Student: What surface does this nanobody cover on its target, a TfoX/Sxy family protein from Xanthomonadaceae? Here are the sequences.

Target, possibly a single domain of the protein: MSADLIGHLRDLFAPMGTLTARAMFGGHGLYLDGLLVGVFIEDALYLKVDAHTQPDFEAAGCAPYVYGLTDKPLTMSYWSVPEDAMDSPQAMQPWARRAIEAALRKPVKKPAARKPRGRTR

Starting nanobody: QLQLVESGGGLVQPGGSLRLSCEASGFIFGFSRMAWYRQAPGKQRELVAFIATDSRPKYADSVKGRFTISRDNAKNTVYLQMNSLRPEDTAIYYCAKIRNGGPENDVDYWGKGTPVTVSS

Modelled complex:
């Protein structure tokens, strides 16, 4: 990822926090103040999405990033953004907020191998 | 406001060269895949060359080895160097911005075009 591109991403997300990029398999992970909120992979920006926020992304015409198996696609919890969100920090803000919320709702690892089921909280 | 402004077209003899430029504004150029398309009279608009955000190019078979696409992200500009021009290269050439997250042929915005005529 070029320094120019990371600079643009940093500016785009600046109202939400300090953006850093770290190399990840096949692309770069995007972190706001240490929280993984998105990826830049295959020349596109994708944001963290969960069941609560997915309807908003779908209604805006966004699509999930699909991992490399064409006959058994693996859908990550990362979705494209509307094109106008790419144009300014103000337009990105509601989508970045949804990504932060989804990232903060990340489930706690369950103890299925450690205990009988029935203790989930 | 999103704009794509092509320049560099004109009249050239067969075997000649032209360099097309497309200056972009109104979006963050470094996020966008870009392409050149062309449309000859009476024909469908067709892909000529594509360039990724990291400058990896792709070309139509008809132009491979003769045309070179490049980009300068600092100048928000994509170029098409056209060498060894032939009469069948006569067309209006269009700069195109490709939609984020979409397939490579999912054009978000078209430039106005710049005409190229290859004739003696």
């Amino acid at each position: 990822m070029s320094a120019d591109l990371i600079g643009h991403l940093r500016d785009l997300f600046a109202p939400m926090g300090t953006l850093t990029a770290r190399a990840m398999f096949g692309g770069h992970g995007l972190y706001l103040d240490g929280l993984l909120v998105g990826v830049f992979i295959e020349d596109a920006l994708y944001l963290k999405v969960d069941a609560h926020t997915q309807p908003d992304f779908e209604a805006a015409g966004c699509a999930p990033y699909v991992y490399g198996l064409t006959d058994k696609p693996l859908t990550m919890s990362y979705w494209s953004v509307p094109e106008d969100a790419m144009d300014s920090p103000q337009a990105m803000q509601p989508w970045a907020r949804r990504a932060i919320e989804a990232a903060l709702r990340k489930p706690v690892k369950k103890p299925a191998a450690r205990k009988p089921r029935g203790r989930t909280r | 406001q999103l704009q794509l402004v092509e320049s560099g077209g004109g009249l050239v003899q067969p075997g000649g060269s032209l360099r097309l430029s497309c200056e972009a504004s109104g979006f963050i150029f470094g996020f966008s895949r870009m392409a050149w398309y062309r449309q000859a009279p009476g024909k469908q608009r067709e892909l000529v060359a594509f360039i990724a955000t990291d400058s990896r190019p792709k070309y139509a078979d008809s132009v491979k080895g003769r045309f070179t696409i490049s980009r300068d992200n600092a100048k928000n500009t994509v170029y098409l160097q056209m060498n060894s021009l032939r009469p069948e290269d006569t067309a209006i050439y269009y700069c195109a911005k490709i939609r984020n997250g979409g397939p490579e042929n999912d054009v978000d915005y078209w430039g106005k075009g710049t005409p190229v005529t290859v004739s003696s």

Tutor: The site spans helices from the early and later parts of the chain, together with neighbouring strands and loops. Every structure and outcome here is a prediction, and none rests on measurement. Numbering runs sequentially along each chain, without an antibody scheme. We compare each design with the best so far, called the reference. At first that is the starting nanobody, which cannot be placed reliably on the target.

Student: What does T53I do in CDR2?

Tutor: Predicted affinity falls. The substitution trades a hydroxyl for more hydrocarbon, but neither version has a dependable pose, so contacts cannot explain the result. Thr53 stays.

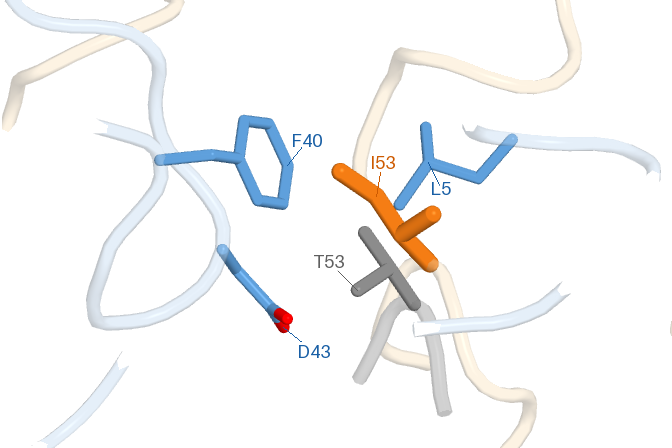
T53I near target Leu5, Phe40 and Asp43, with the old side chain gray, the new one orange and target residues blue. The close-ups each come from a single predicted structure, whose polar contacts are dashed; a bond that most other predictions lack is treated as absent in the text.

Student: How about I28K+K97R, in CDR1 and CDR3?

Tutor: This pair lowers predicted affinity. One substitution makes a hydrophobic side chain positive, and the other reshapes an existing positive charge. The binding geometry remains uncertain, and the starting sequence is still the reference.

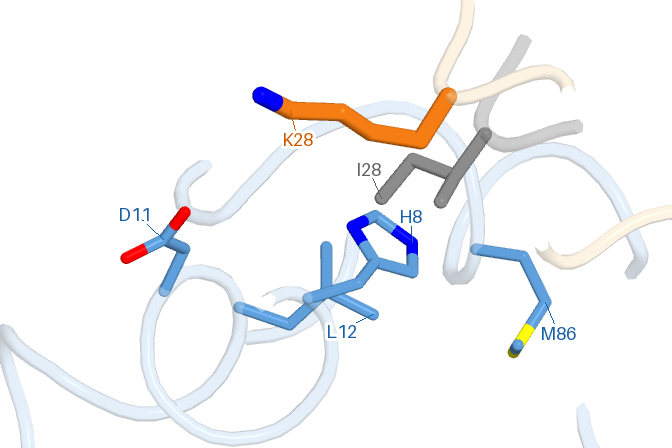
I28K with target His8, Asp11, Leu12 and Met86.

Student: And F31L, in CDR1?

Tutor: Predicted affinity rises sharply. Where Phe31 gives no clear pose, Leu31 nestles against target His8, Leu9, Leu12 and Met86, a largely hydrophobic patch formed by helices. The smaller, more flexible leucine probably fits where a rigid ring struggles. This becomes the reference.

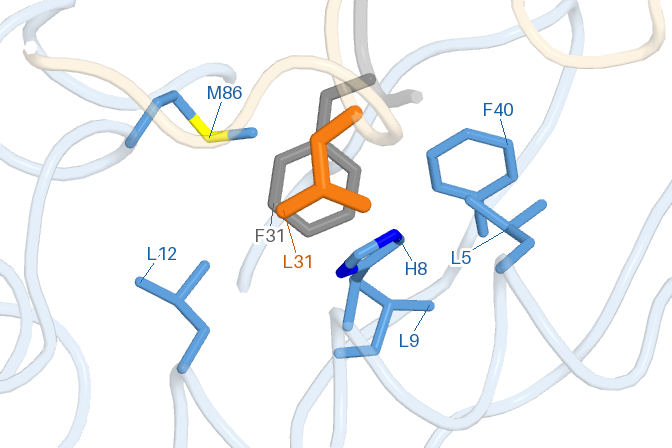
F31L among target Leu5, His8, Leu9, Leu12, Phe40 and Met86.

Student: What comes of G30R+R99K?

Tutor: There is a rise in predicted affinity, and both are kept. Binder Gly30 only grazes target Leu5 and His8. Arg30 lies against both, hydrogen-bonds to target Ser2 and forms a salt bridge with Asp4. In CDR3, Lys99 rests on target Glu83 as the arginine does. The new CDR1 contacts are the likelier cause, though neither substitution is isolated. Binder Asp54 also ends up near the like charge of target Asp43.

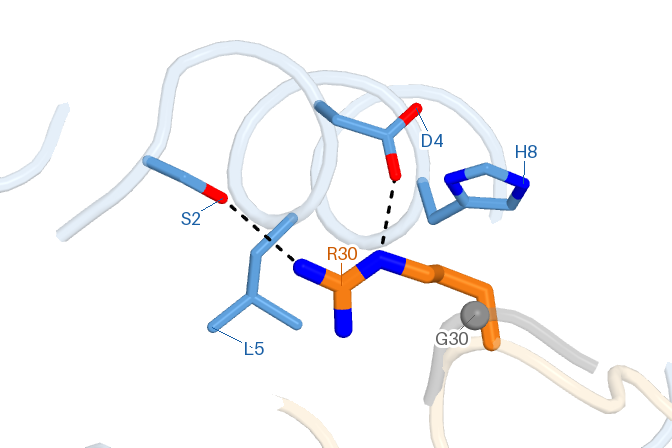
G30R beside target Ser2, Asp4, Leu5 and His8.

Student: What about F27E+D108A, in CDR1 and CDR3?

Tutor: Predicted affinity falls, so neither is kept. Ala108 removes a negative charge beside target Glu83. However, Glu27 exchanges a faint contact with target Asp87 for a backbone hydrogen bond to His8 and a place near negative Asp11. Binder Asn73 gains a hydrogen bond to target Asp4, while Arg30 loses its bond to Ser2 and some packing. Repulsion and a disturbed CDR1 may outweigh the gains.

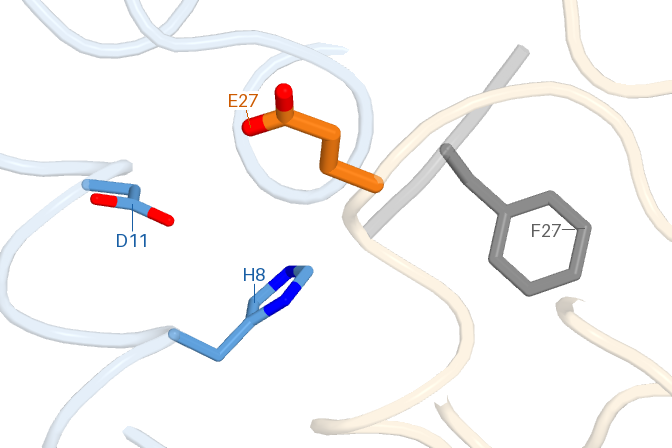
F27E near target His8 and Asp11, with the old binder laid onto the new pose.

Student: How does I28K+G101Y fare?

Tutor: Predicted affinity falls steeply, and the pose becomes uncertain. In the reference, Ile28 sits against target His8 and Asp87, while Gly101 in CDR3 brushes target Ala44 and Tyr46. Tyrosine may be too bulky there, but the lysine could also contribute.

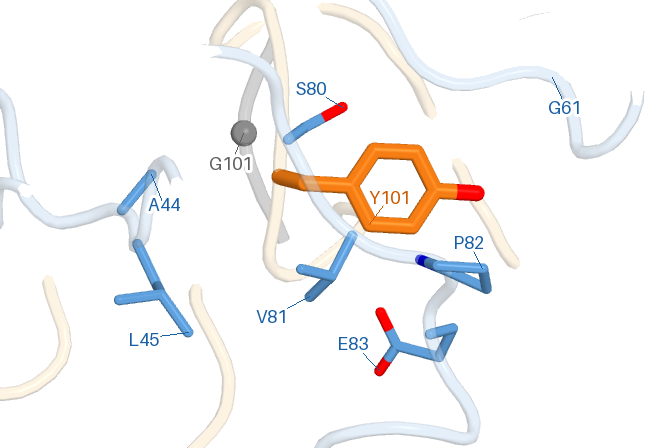
G101Y with target Ala44, Leu45, Ser80, Val81 and Glu83.

Student: And F27L on its own?

Tutor: It brings a large fall in predicted affinity and is set aside. Phenylalanine and leucine both make only glancing contact with target Asp87, so the contacts do not explain this loss.

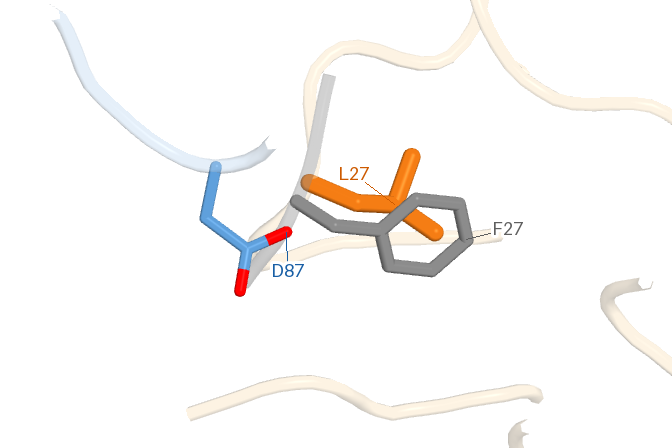
F27L beside target Asp87.

Student: What happens with R30G+N100Q?

Tutor: Predicted affinity falls below the reference. Glycine gives up the arginine's salt bridge and hydrogen bond, which plausibly costs the most. In CDR3, Gln100 preserves the asparagine's hydrogen bonds to target Leu45 and Glu83 but no longer packs against Leu45. Binder Leu31 and Asn73 gain contacts with target Leu12 and Asp4 respectively, apparently too little to compensate.

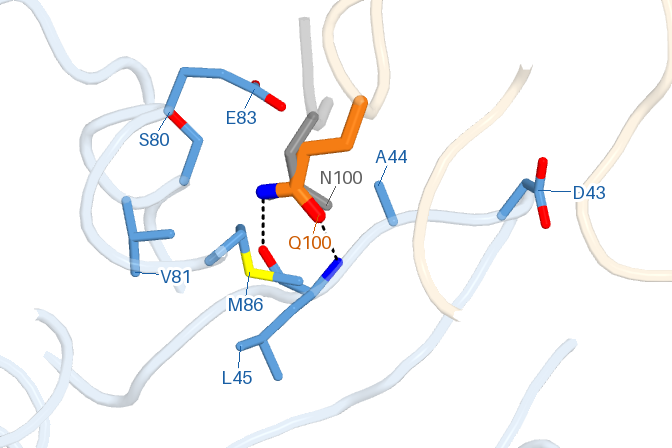
N100Q among target Ala44, Leu45, Glu83 and Met86.

Student: What of R33H+K97N?

Tutor: The fall in predicted affinity is large, and no reliable pose remains. Binder Arg33 in CDR1 normally leans on target Asp43, and Lys97 forms a salt bridge with target Glu83. Removing positive charge opposite these acids probably hurts, though the two effects cannot be separated.

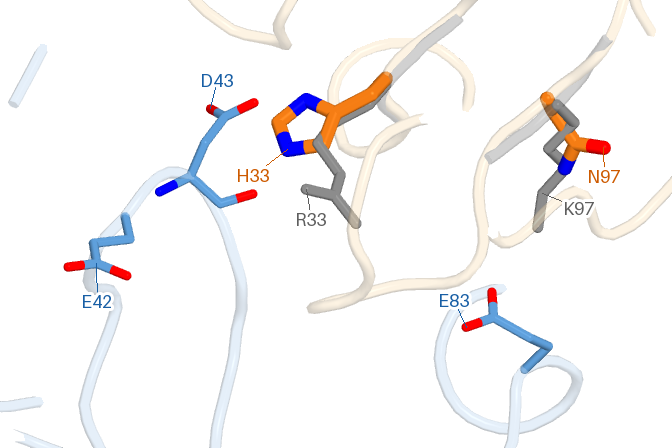
R33H+K97N laid onto the earlier design's pose, with target Glu42, Asp43 and Glu83.

Student: How does R30G+T53I compare?

Tutor: Predicted affinity falls a long way. Besides losing the Arg30 interactions, the binder loses the hydrogen bond from the Thr53 hydroxyl to target Asp43. Ile53 keeps the backbone bond and reaches target Phe40, but that greasy contact seems a poor exchange. Binder Ile28 also comes away from target His8.

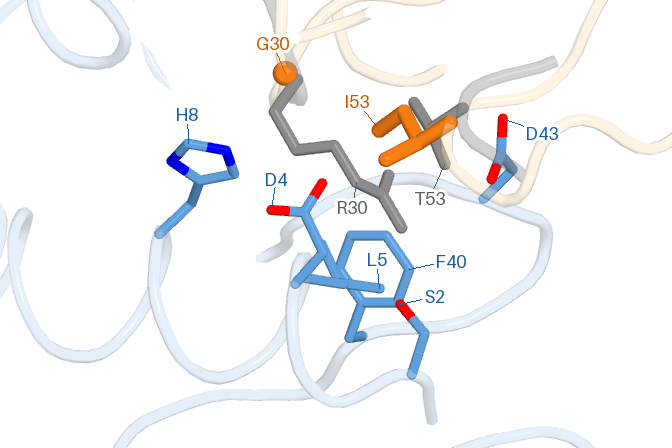
R30G+T53I with target Ser2, Asp4, Leu5, His8, Phe40 and Asp43.

Student: And K99R+N100Q, side by side in CDR3?

Tutor: Together they send predicted affinity sharply down. In the reference, Lys99 touches target Glu83, and Asn100 fits against target Ala44, Leu45 and Met86. The variant cannot be placed with confidence. Each new residue appears in an earlier design with a clear pose, so lengthening both at once may be the difficulty.

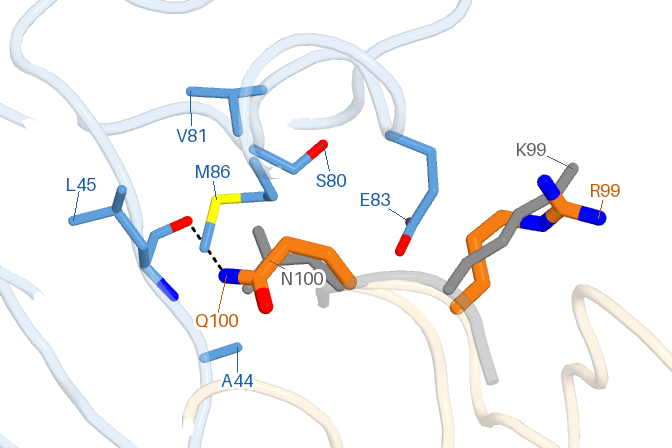
K99R+N100Q near target Ala44, Leu45, Glu83 and Met86.

Student: What does L31I+D108R give?

Tutor: A fall in predicted affinity. Arg108 replaces a like-charge pairing with salt bridges to target Glu83 and Asp87, which looks helpful. Ile31 still meets target Leu9 and Met86 but swaps His8 for Leu5. Branching closer to the backbone may suit this patch less well, although either substitution could be responsible.

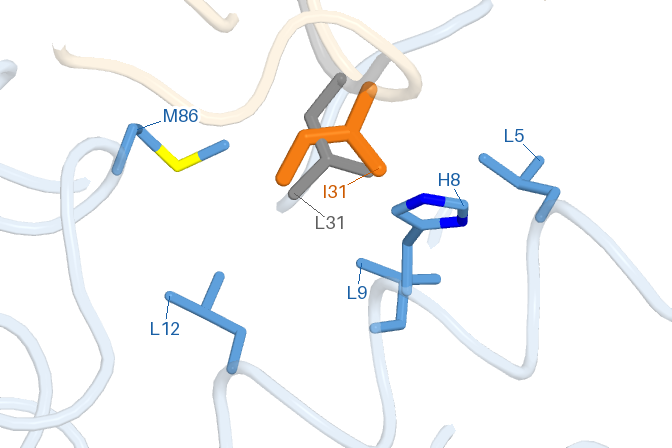
L31I among target Leu5, His8, Leu9, Leu12 and Met86.

Student: How about S32N+N100Q?

Tutor: Predicted affinity falls heavily, leaving the reference unchanged. Binder Ser32 in CDR1 has no consistent target contact to lose, whereas Asn100 hydrogen-bonds to the backbone of target Leu45. The longer glutamine is again a suspect, but without a trustworthy pose the cause stays open.

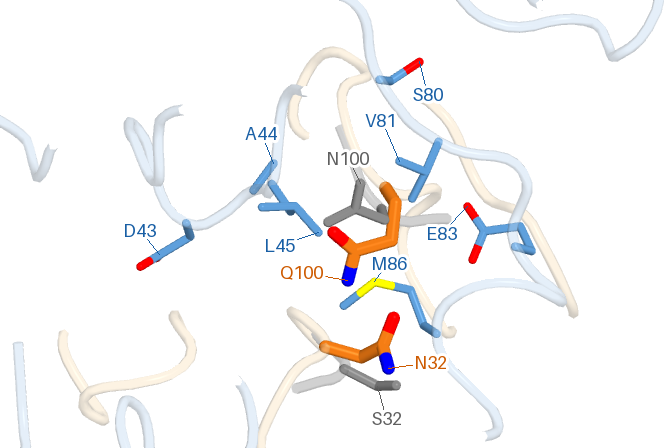
S32N+N100Q with target Asp43, Ala44, Leu45, Glu83 and Met86.

Student: And S32H+A52S?

Tutor: Predicted affinity rises, making this the reference. His32 reaches target Met86 and hydrogen-bonds to Asp87, contacts the short serine lacks. Binder Gly101 also gains a backbone hydrogen bond to target Tyr46. In CDR2, position 52 just skims target Asp43 either way, so histidine seems the likelier contributor, though it is never tried alone.

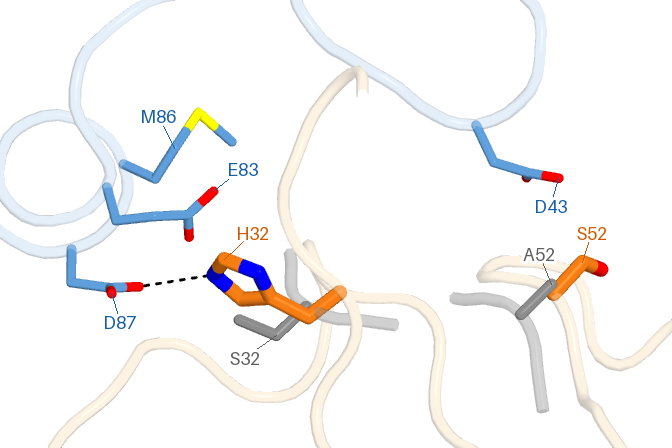
S32H+A52S with target Asp43, Glu83, Met86 and Asp87.

Student: What follows from R30I+G101W?

Tutor: A steep fall in predicted affinity, with no settled pose. Isoleucine cannot reproduce the polar bonds of Arg30 to target Ser2 and Asp4. Tryptophan may also crowd the spot where the Gly101 backbone meets target Tyr46. Neither is kept.

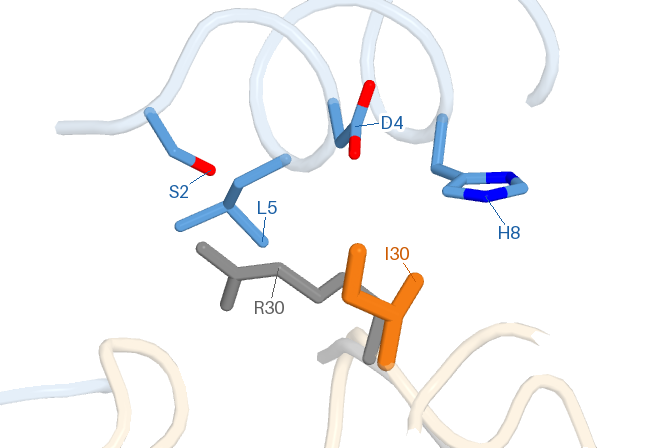
R30I beside target Ser2, Asp4, Leu5 and His8.

Student: How does F27L+I28V+D108S turn out?

Tutor: Predicted affinity rises, and all three carry forward. Ser108 hydrogen-bonds to target Glu83, where aspartate sets one negative charge against another. Leu27 still contacts target Asp87, and Val28 retains the contacts with His8 and Asp87, though binder Gly101 loses its hydrogen bond. Relief of repulsion is a plausible explanation. Since F27L alone does badly in an earlier background, its presence here does not show that it helps.

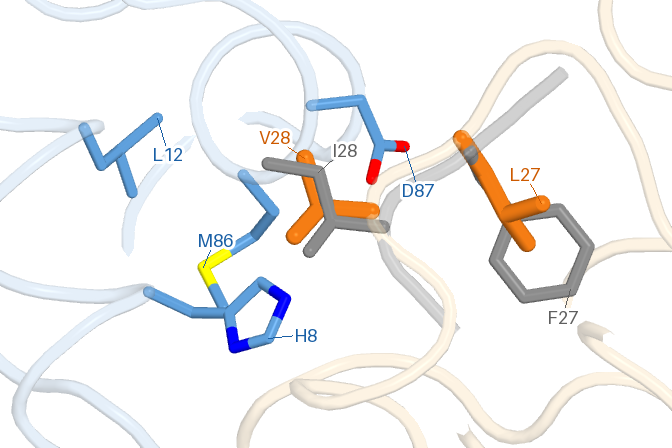
F27L+I28V near target His8, Leu12, Met86 and Asp87.

Student: What about D54S+G101V?

Tutor: Predicted affinity falls markedly, and the pose is no longer dependable. Ser54 in CDR2 removes a negative charge near target Asp43, which might be expected to help. Valine, however, adds a branched side chain where Gly101 lightly touches target Ala44 and Tyr46. The loop may need glycine's small size or backbone freedom.

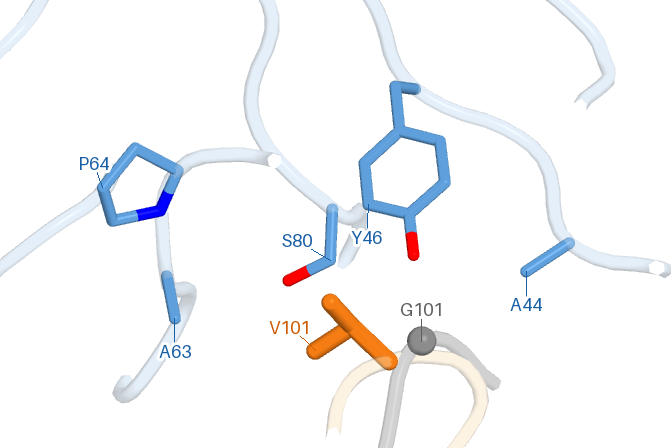
G101V with target Ala44, Tyr46, Ala63, Pro64 and Ser80.

Student: Which design is best overall?

Tutor: The one carrying F27L+I28V+G30R+F31L+S32H+A52S+R99K+D108S. Its predicted affinity is far above that of the start, and its interface is modelled with confidence.

Its sequence is: QLQLVESGGGLVQPGGSLRLSCEASGLVFRLHRMAWYRQAPGKQRELVAFISTDSRPKYADSVKGRFTISRDNAKNTVYLQMNSLRPEDTAIYYCAKIKNGGPENDVSYWGKGTPVTVSS

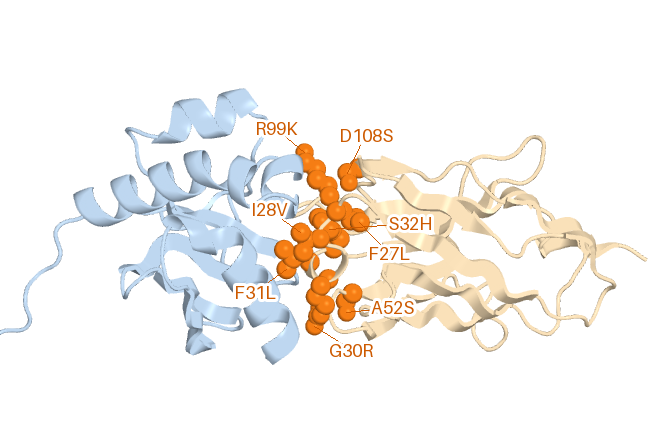
The whole final complex, with the target pale blue, the binder pale orange and side chains that differ from the start as orange spheres.

Student: So what does this target want from a binder?

Tutor: The predictions favor a compact hydrophobic contact surrounded by partners for the target's acids. The clearest evidence is for binder Leu31, against target His8, Leu9 and Met86. Around it in CDR1, they favor an aliphatic residue at 28, a long positive Arg30 for target Asp4 and Ser2, and His32 for target Met86 and Asp87.

Target Asp43 is met by binder Arg33 and the hydroxyl of Thr53. Target Glu83 is met by binder Lys97, Lys99 and a small, neutral hydrogen-bonding residue at 108. The short amide of binder Asn100 suits the backbone of target Leu45.

The predictions argue against stripping those positive charges, placing an acid at binder position 27, lengthening Asn100 or replacing Gly101 with something bulky. Most of these preferences come from combined substitutions, so they are less certain than the preference for leucine over phenylalanine at 31.